# Editing a nanobody against a single-stranded DNA-binding protein

The target was the single-stranded DNA-binding protein of Thermoflexus sp.: MTDDGGVRFPSNLDVKAGRIVGDDARAFRTRSGGIRIAFRIAVPRAGGQPPKRDRSGKPLPYDFFTVVAYGERWLSLLPRLKRGSKVLVMGWTQSRDLDDGRVVVETVAERIAVLDTGSLDHPPPPAEMARIEEE

The starting binder was a nanobody (VHH): QVQLQESGGGLVQAGGSLRLSCAASGRTSGIEVVGWFRQAPGKEREFVAAIYLALRDTNYADSVKGRFTISRDNAKNTVYLQMNSLKPEDTAVYYCAAEKDVSSTDDWDYWGQGTQVTVSS

Predicted starting complex, target first:
């Protein structure tokens, strides 16, 4: 990023707040040997509009996003990234082409603030929370 | 495999109250949404209420807002539907349903057998 003598802008800034859904955040060892954590967040739709409903009549008032974060530094946060936790994620949006022609869009986190862990005031010991899966 | 069992249905006079229960058993970890639906004879099944467990949110059909309350007992894997100010048009079979993926647009994963609610005038 070159300074142009004025305000510097990131070319790709992504800020989202939402609650973790599906599973607790998981850590994976990448093929290059690094660490990736991943989780999914539900973000309430803006604007206060009545929720749309699916074919069963279930309201769909949320958008769902995959958040990934790279590096071992994230392992210490993993115990607080539980299903139901509210997080603020700041980072950038990454797109990836799949072999079948689809494009996957993910938020790559540079910062994650845990805003609310529900009933988890004290995270469990790191050994129980640092389970690393192979990709 | 999750099994859902409704209870609490019955016959009640208009203006009365009932509380329905939906007890979940089996592999219940991972359920994200529990909902109530109802179906009167000759009518399509309609949404009544949902509780979004991890999201700590609820939603209601317009026809029941202010009269019905969905809630849960975390300790017992049980979701309740408190039905107050009941009307004859609330007469239906009430079904509990559960979904493991809050983002799914497909049909719900698990359904109970239903419990009859009859509201007499």
């Amino acid at each position: 990023m070159t300074d142009d003598g004025g305000v510097r802008f990131p070319s790709n800034l992504d800020v989202k707040a939402g609650r973790i859904v599906g599973d607790d955040a998981r850590a994976f060892r990448t093929r290059s040997g690094g660490i990736r954590i991943a989780f999914r967040i539900a973000v309430p739709r803006a604007g206060g509009q009545p929720p749309k409903r699916d074919r069963s009549g279930k309201p769909l008032p949320y958008d769902f996003f995959t958040v990934v974060a790279y590096g071992e530094r994230w392992l210490s946060l993993l115990p607080r990234l539980k299903r139901g936790s509210k997080v603020l994620v700041m980072g950038w949006t990454q797109s990836r082409d799949l072999d079948d022609g689809r494009v996957v869009v993910e938020t790559v986190a540079e910062r994650i603030a845990v805003l609310d862990t529900g009933s988890l005031d004290h995270p469990p010991p790191p050994a129980e929370m640092a389970r690393i899966e192979e990709e | 495999q999750v099994q859902l069992q409704e209870s609490g249905g019955g016959l009640v006079q208009a203006g009365g109250s009932l509380r329905l229960s939906c007890a979940a058993s089996g592999r219940t970890s991972g359920i994200e949404v529990v909902g109530w639906f109802r179906q009167a004879p000759g009518k399509e099944r309609e949404f009544v209420a949902a509780i979004y467990l991890a999201l700590r949110d609820t939603n209601y059909a317009d026809s029941v807002k202010g009269r019905f309350t969905i809630s849960r007992d975390n300790a017992k894997n049980t979701v309740y539907l408190q039905m107050n100010s009941l009307k004859p048009e609330d007469t239906a079979v009430y079904y509990c349903a559960a979904e493991k993926d809050v983002s799914s647009t497909d049909d719900w994963d698990y359904w109970g057998q239903g419990t009859q609610v009859t509201v007499s005038s």

The site combined target strand residues, including Arg19, Arg40, Tyr62 and Phe64, with target loops around Val21, Pro59 and Arg83. The nanobody met it with its binding loops, CDR1 to CDR3, and part of its framework.

All structures and binding effects described here were computed, not measured. Numbering is sequential along each chain rather than by an antibody scheme, and residues belong to the binder unless marked as the target's.

## Trial 1: Leu55→Phe and Asn59→Thr

In CDR2, Leu55 lay against target Val21, Ala42 and Tyr62, and Asn59 against target Pro59. Following these edits, the binder was predicted to bind far less tightly than the starting design, which remained the current lead. No reliable placement emerged. The ring may have been too bulky, but neither edit was tested alone.

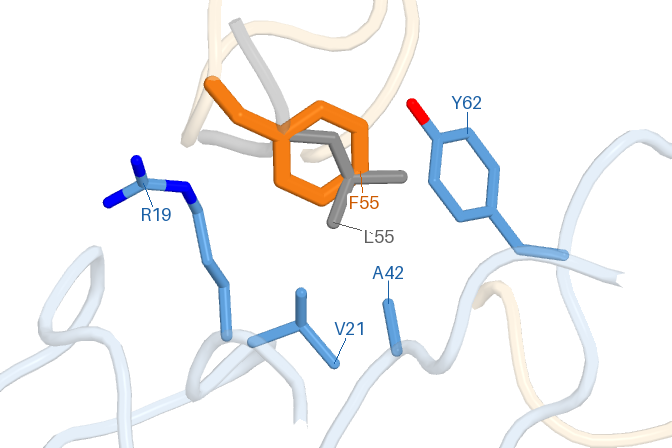
Leu55→Phe near target Val21, Ala42 and Tyr62, with the old side chain gray, the new one orange and target residues blue. Each close-up shows one of several predicted models, with close polar atoms joined by dashes; the text counts only contacts that most of the models share.

## Trial 2: Arg56→Gly and Trp108→Tyr

Arg56 in CDR2 touched target Gly118 and the like-charged target Arg19. Trp108 in CDR3 hydrogen-bonded to target Ser56 and rested on target Lys58. When both edits were introduced, modelled binding weakened, and they were dropped. Gly56 only grazed target Ser119, Tyr108 kept tryptophan's partners, and Asp101 lost its salt bridge to target Arg40. A floppier loop or a smaller ring could have been responsible.

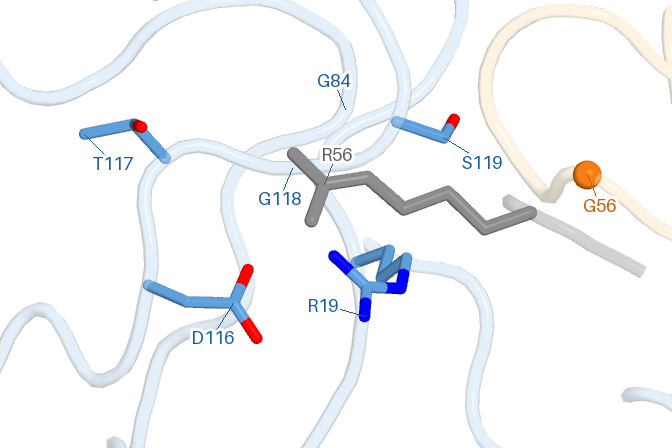
Arg56→Gly near target Arg19, Gly118 and Ser119.

## Trial 3: Val102→Ile

Val102 in CDR3 sat on target Val21 and Phe64, its backbone hydrogen-bonded to target Lys58. With isoleucine there, predicted affinity rose, and this design became the current lead. Ile102 lost the hydrogen bond but kept the hydrophobic contacts and reached target Leu60, so its extra carbon probably filled the patch better. Asp107 gained a salt bridge to target Arg55, while Asp101 lost its bridge to target Arg40.

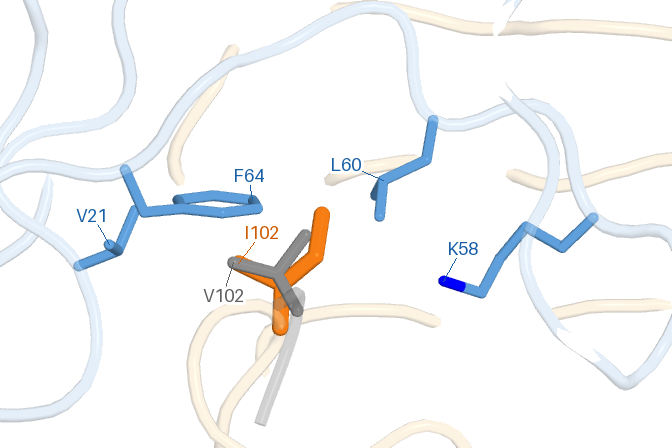
Val102→Ile among target Val21, Lys58, Leu60 and Phe64.

## Trial 4: Ser103→Ala

Ser103 in CDR3 hydrogen-bonded to target Arg40 and touched target Phe64. The edit was computed to be affinity-reducing and was not kept. Ala103 still met the ring but lacked a hydroxyl for the hydrogen bond, which likely explained the loss.

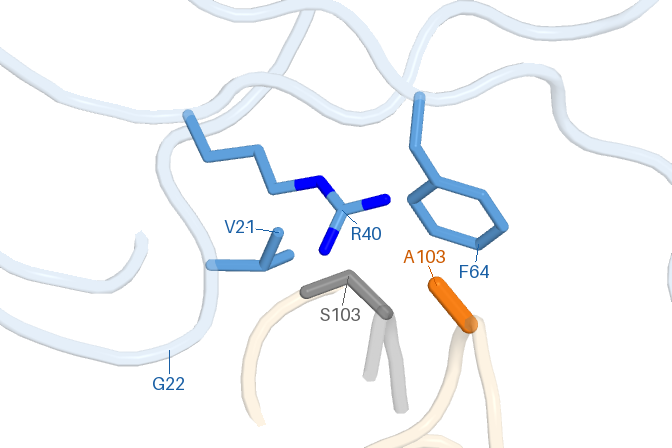
Ser103→Ala beside target Arg40 and Phe64.

## Trial 5: Ser29→Pro and Arg56→Ser

Ser29 in CDR1 brushed target Arg83, and Arg56 lay against target Arg19. Following these edits, the binder was expected to bind about as tightly as the current lead, which stayed in place. Neither new residue held a lasting target contact. Relief of charge repulsion may have offset the lost packing.

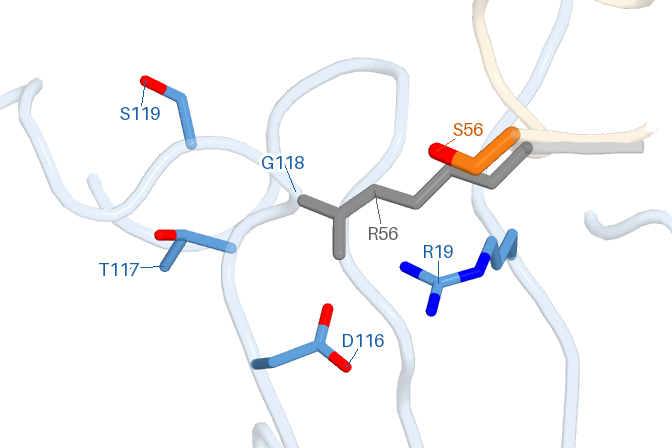
Arg56→Ser near target Arg19, Gly118 and Ser119.

## Trial 6: Arg56→Gln

Arg56, beside target Arg19, was next replaced alone. When glutamine was introduced, predicted binding was essentially unchanged, and arginine stayed. Gln56 only skimmed target Arg19, Gly118 and Ser119, suggesting that arginine had contributed little on balance.

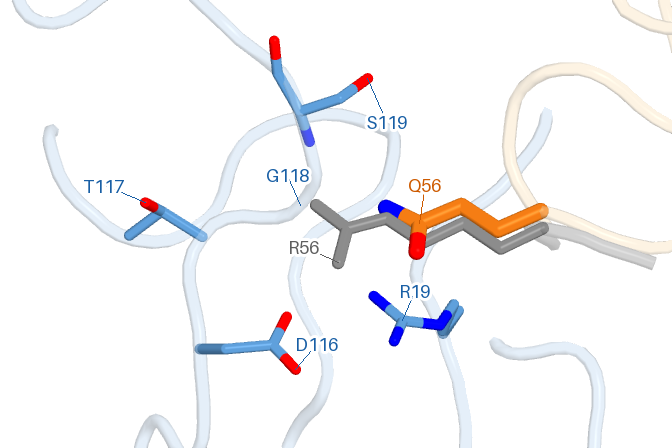
Arg56→Gln near target Arg19, Gly118 and Ser119.

## Trial 7: Ile102→Leu

Ile102 contacted target Val21, Leu60 and Phe64. With leucine there, computed affinity fell, so isoleucine stayed. The binder shifted on the target, and Leu102 retained only target Phe64. Because these side chains are isomers, the position of the branch probably mattered more than size.

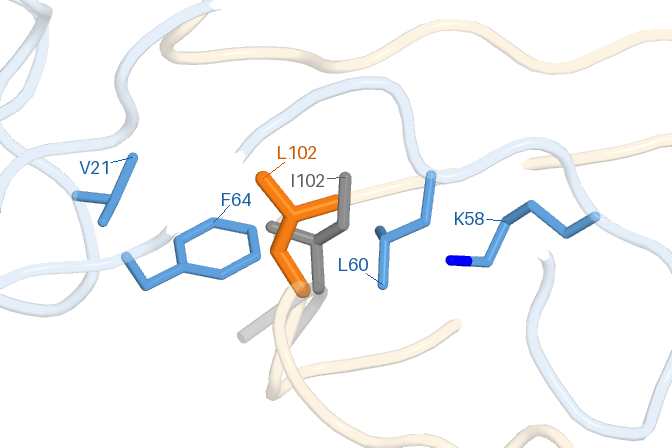
Ile102→Leu among target Val21, Leu60 and Phe64.

## Trial 8: Tyr52→Phe

Tyr52 in CDR2 lay against target Lys58 and Tyr62 and hydrogen-bonded to the backbone of target Pro59. The edit was predicted to be strongly affinity-reducing and was discarded. The complex could not be modelled with confidence. Phenylalanine lacks only the hydroxyl, so that hydrogen bond was probably an anchor.

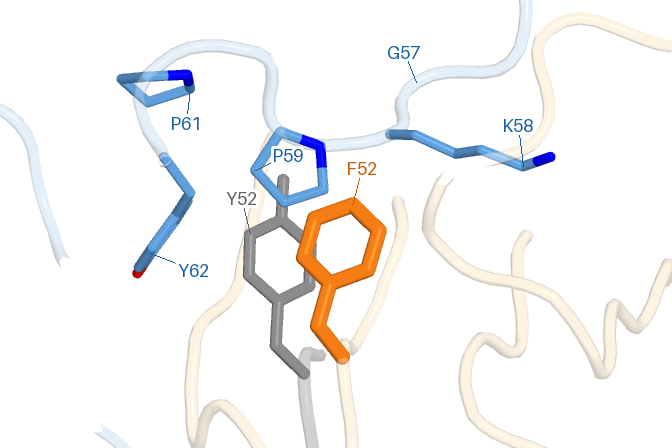
Tyr52→Phe beside target Lys58, Pro59 and Tyr62.

## Trial 9: Leu53→Met

Leu53 in CDR2 made only glancing contact with target Leu120. Following the edit, the binder was predicted to bind less tightly, and leucine stayed. Met53 brushed target Arg83 instead. Among other changes, Gly30 lost its backbone hydrogen bond to that arginine, and Ile102 lost touch with target Leu60. The cost may therefore have been indirect.

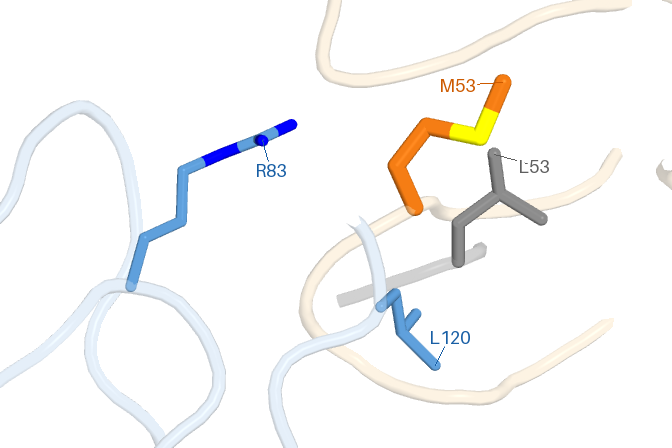
Leu53→Met near target Arg83 and Leu120.

## Trial 10: Leu55→Phe and Ser103→Gly

Leu55 nestled against target Val21, Ala42 and Tyr62, while Ser103 engaged target Arg40 and Phe64. When both edits entered the current lead, modelled binding was greatly weakened, and neither was kept. No dependable arrangement was found. The resemblance to trial 1 cast suspicion on Phe55, without isolating it.

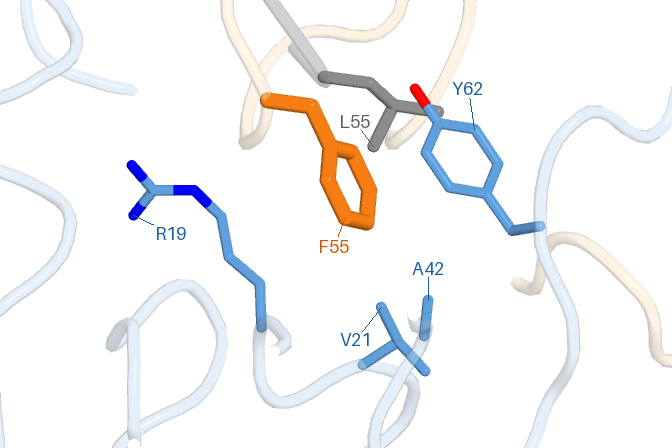
Leu55→Phe near target Arg19, Val21, Ala42 and Tyr62.

## Trial 11: Asp106→Ser

Asp106 in CDR3 touched target Asp54 and Arg55. With serine there, predicted affinity held about level, and the current lead was retained. Ser106 made no persistent target contact. Lying near both an acid and a base, aspartate had perhaps offered little net attraction.

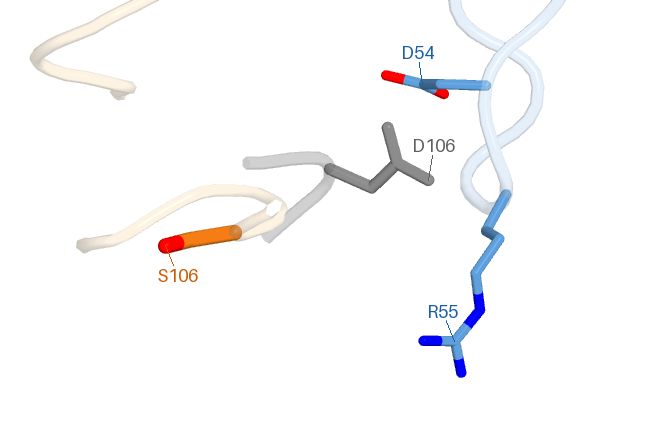
Asp106→Ser beside target Asp54 and Arg55.

## Trial 12: Tyr52→Arg and Asp101→Glu

Tyr52 bonded to the backbone of target Pro59 and touched target Lys58 and Tyr62, while Asp101 in CDR3 met target Gly22. The pair was computed to be strongly affinity-reducing and was dropped. The binder had no trustworthy placement. Swapping the tyrosine for a positive charge near target Lys58 was a plausible cause, though Glu101 may have contributed.

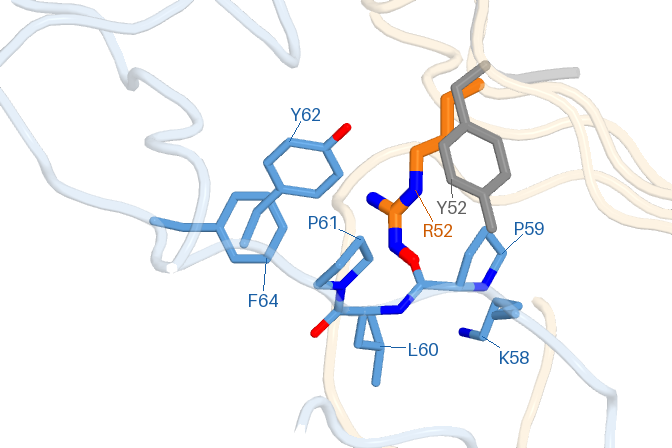
Tyr52→Arg near target Lys58, Pro59 and Tyr62.

## Trial 13: Thr28→Gln and Tyr52→Phe

Thr28 in CDR1 had no stable target contact, whereas Tyr52 hydrogen-bonded to the backbone of target Pro59. Following these edits, the binder was expected to bind far less tightly, and both were discarded. No reliable complex emerged. Given trial 8, the missing hydroxyl seemed explanation enough.

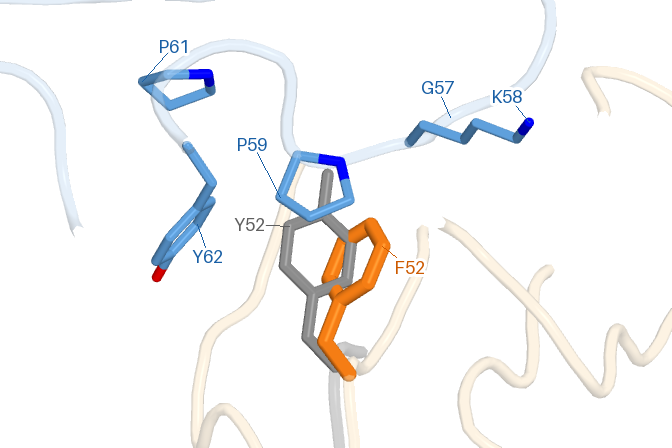
Tyr52→Phe near target Lys58, Pro59 and Tyr62.

## Trial 14: Ser103→Asp and Asp106→Asn

Ser103 engaged target Arg40 and Phe64, and Asp106 touched target Asp54 and Arg55. When the pair was introduced, predicted binding weakened, and the current lead stood. Asp103 formed a salt bridge with target Arg40 and still met target Phe64, while Asn106 merely grazed target Arg55. The bridge may not have repaid the cost of stripping water from a carboxylate, although the edits were not separated.

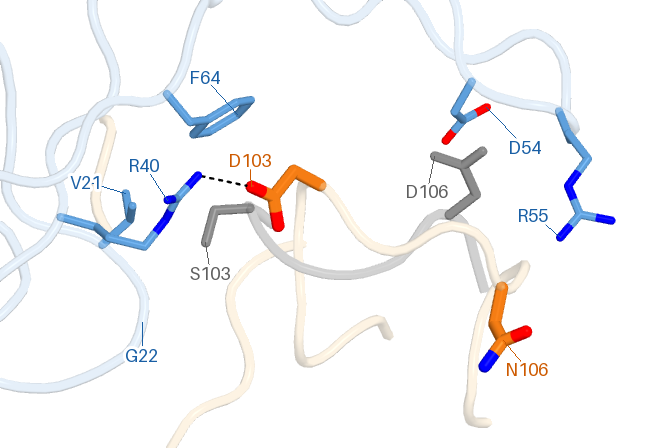
Ser103→Asp and Asp106→Asn with target Arg40, Asp54, Arg55 and Phe64.

## Trial 15: Ser29→Asn and Ala54→Tyr

Ser29 brushed target Arg83, and Ala54 in CDR2 lightly touched target Arg19, Ile20, Val21, Gly84 and Leu120. With both edits in place, predicted affinity rose, and this design became the current lead. Tyr54 settled against target Arg83, Gly84 and Leu120, while Asn29 still only brushed target Arg83. The ring plausibly filled space that alanine had left open, but the gain could be assigned only to the pair.

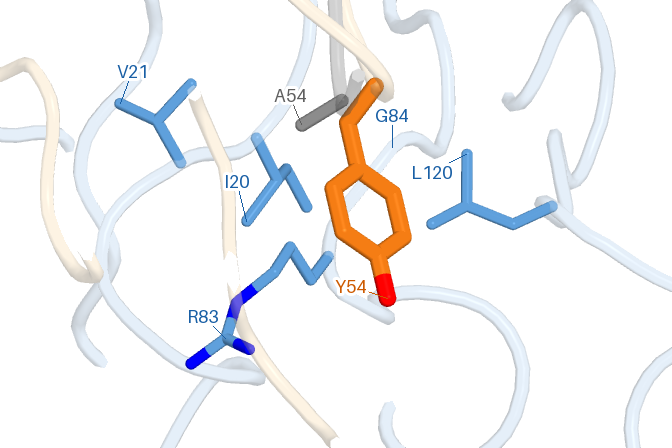
Ala54→Tyr among target Arg83, Gly84 and Leu120.

## Trial 16: Ile102→Leu and Ser103→Gly

Ile102 covered target Val21, Leu60 and Phe64, and Ser103 engaged target Arg40 and Phe64. The pair was computed to be affinity-reducing and was not kept. Leu102 missed target Leu60, Gly103 lost the hydrogen bond to target Arg40, and Tyr52 no longer rested on target Lys58. As in trials 4 and 7, the absent hydroxyl and altered branching were likely causes.

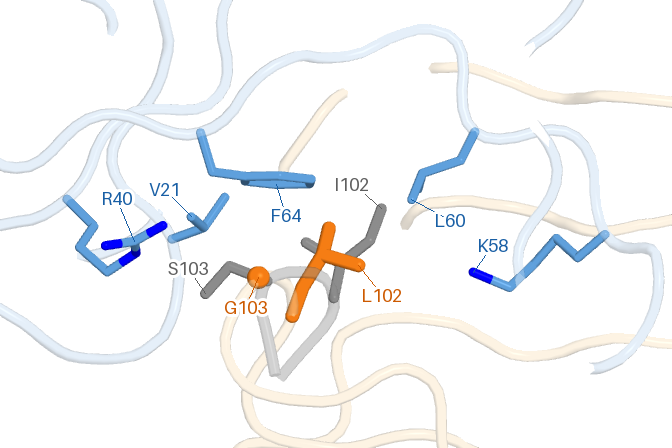
Ile102→Leu and Ser103→Gly with target Val21, Arg40, Leu60 and Phe64.

## The final design: Ser29→Asn, Ala54→Tyr and Val102→Ile

The best design overall carried the edits from trials 3 and 15: QVQLQESGGGLVQAGGSLRLSCAASGRTNGIEVVGWFRQAPGKEREFVAAIYLYLRDTNYADSVKGRFTISRDNAKNTVYLQMNSLKPEDTAVYYCAAEKDISSTDDWDYWGQGTQVTVSS

It was predicted to bind far better than the starting design, with moderate confidence in the modelled interface.

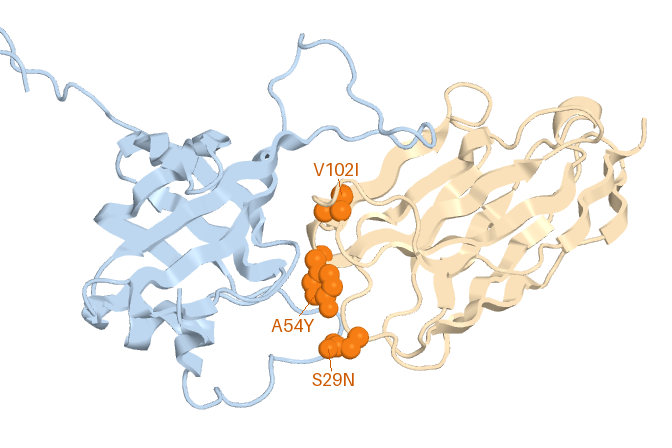
The final complex, with the target pale blue, the binder pale orange and side chains that differ from the start as orange spheres.

## What this target wants from a binder

In CDR2, the predictions favored tyrosine at 52, bonding to the backbone of target Pro59, and leucine at 55, against target Val21, Ala42 and Tyr62. Tyrosine at 54, reaching target Arg83, Gly84 and Leu120, was favored in company with Asn29. In CDR3, they favored β-branched isoleucine at 102 for the patch of target Val21, Leu60 and Phe64, and a small hydroxyl-bearing serine at 103 for target Arg40.

Positions 56 and 106 tolerated some neutral polar replacements without predicted gain. The predictions argued most strongly against replacing Tyr52 and against designs containing Phe55, which was never tested alone. They also disfavored Met53, Leu102 and every design that replaced Ser103, even one that gained a salt bridge.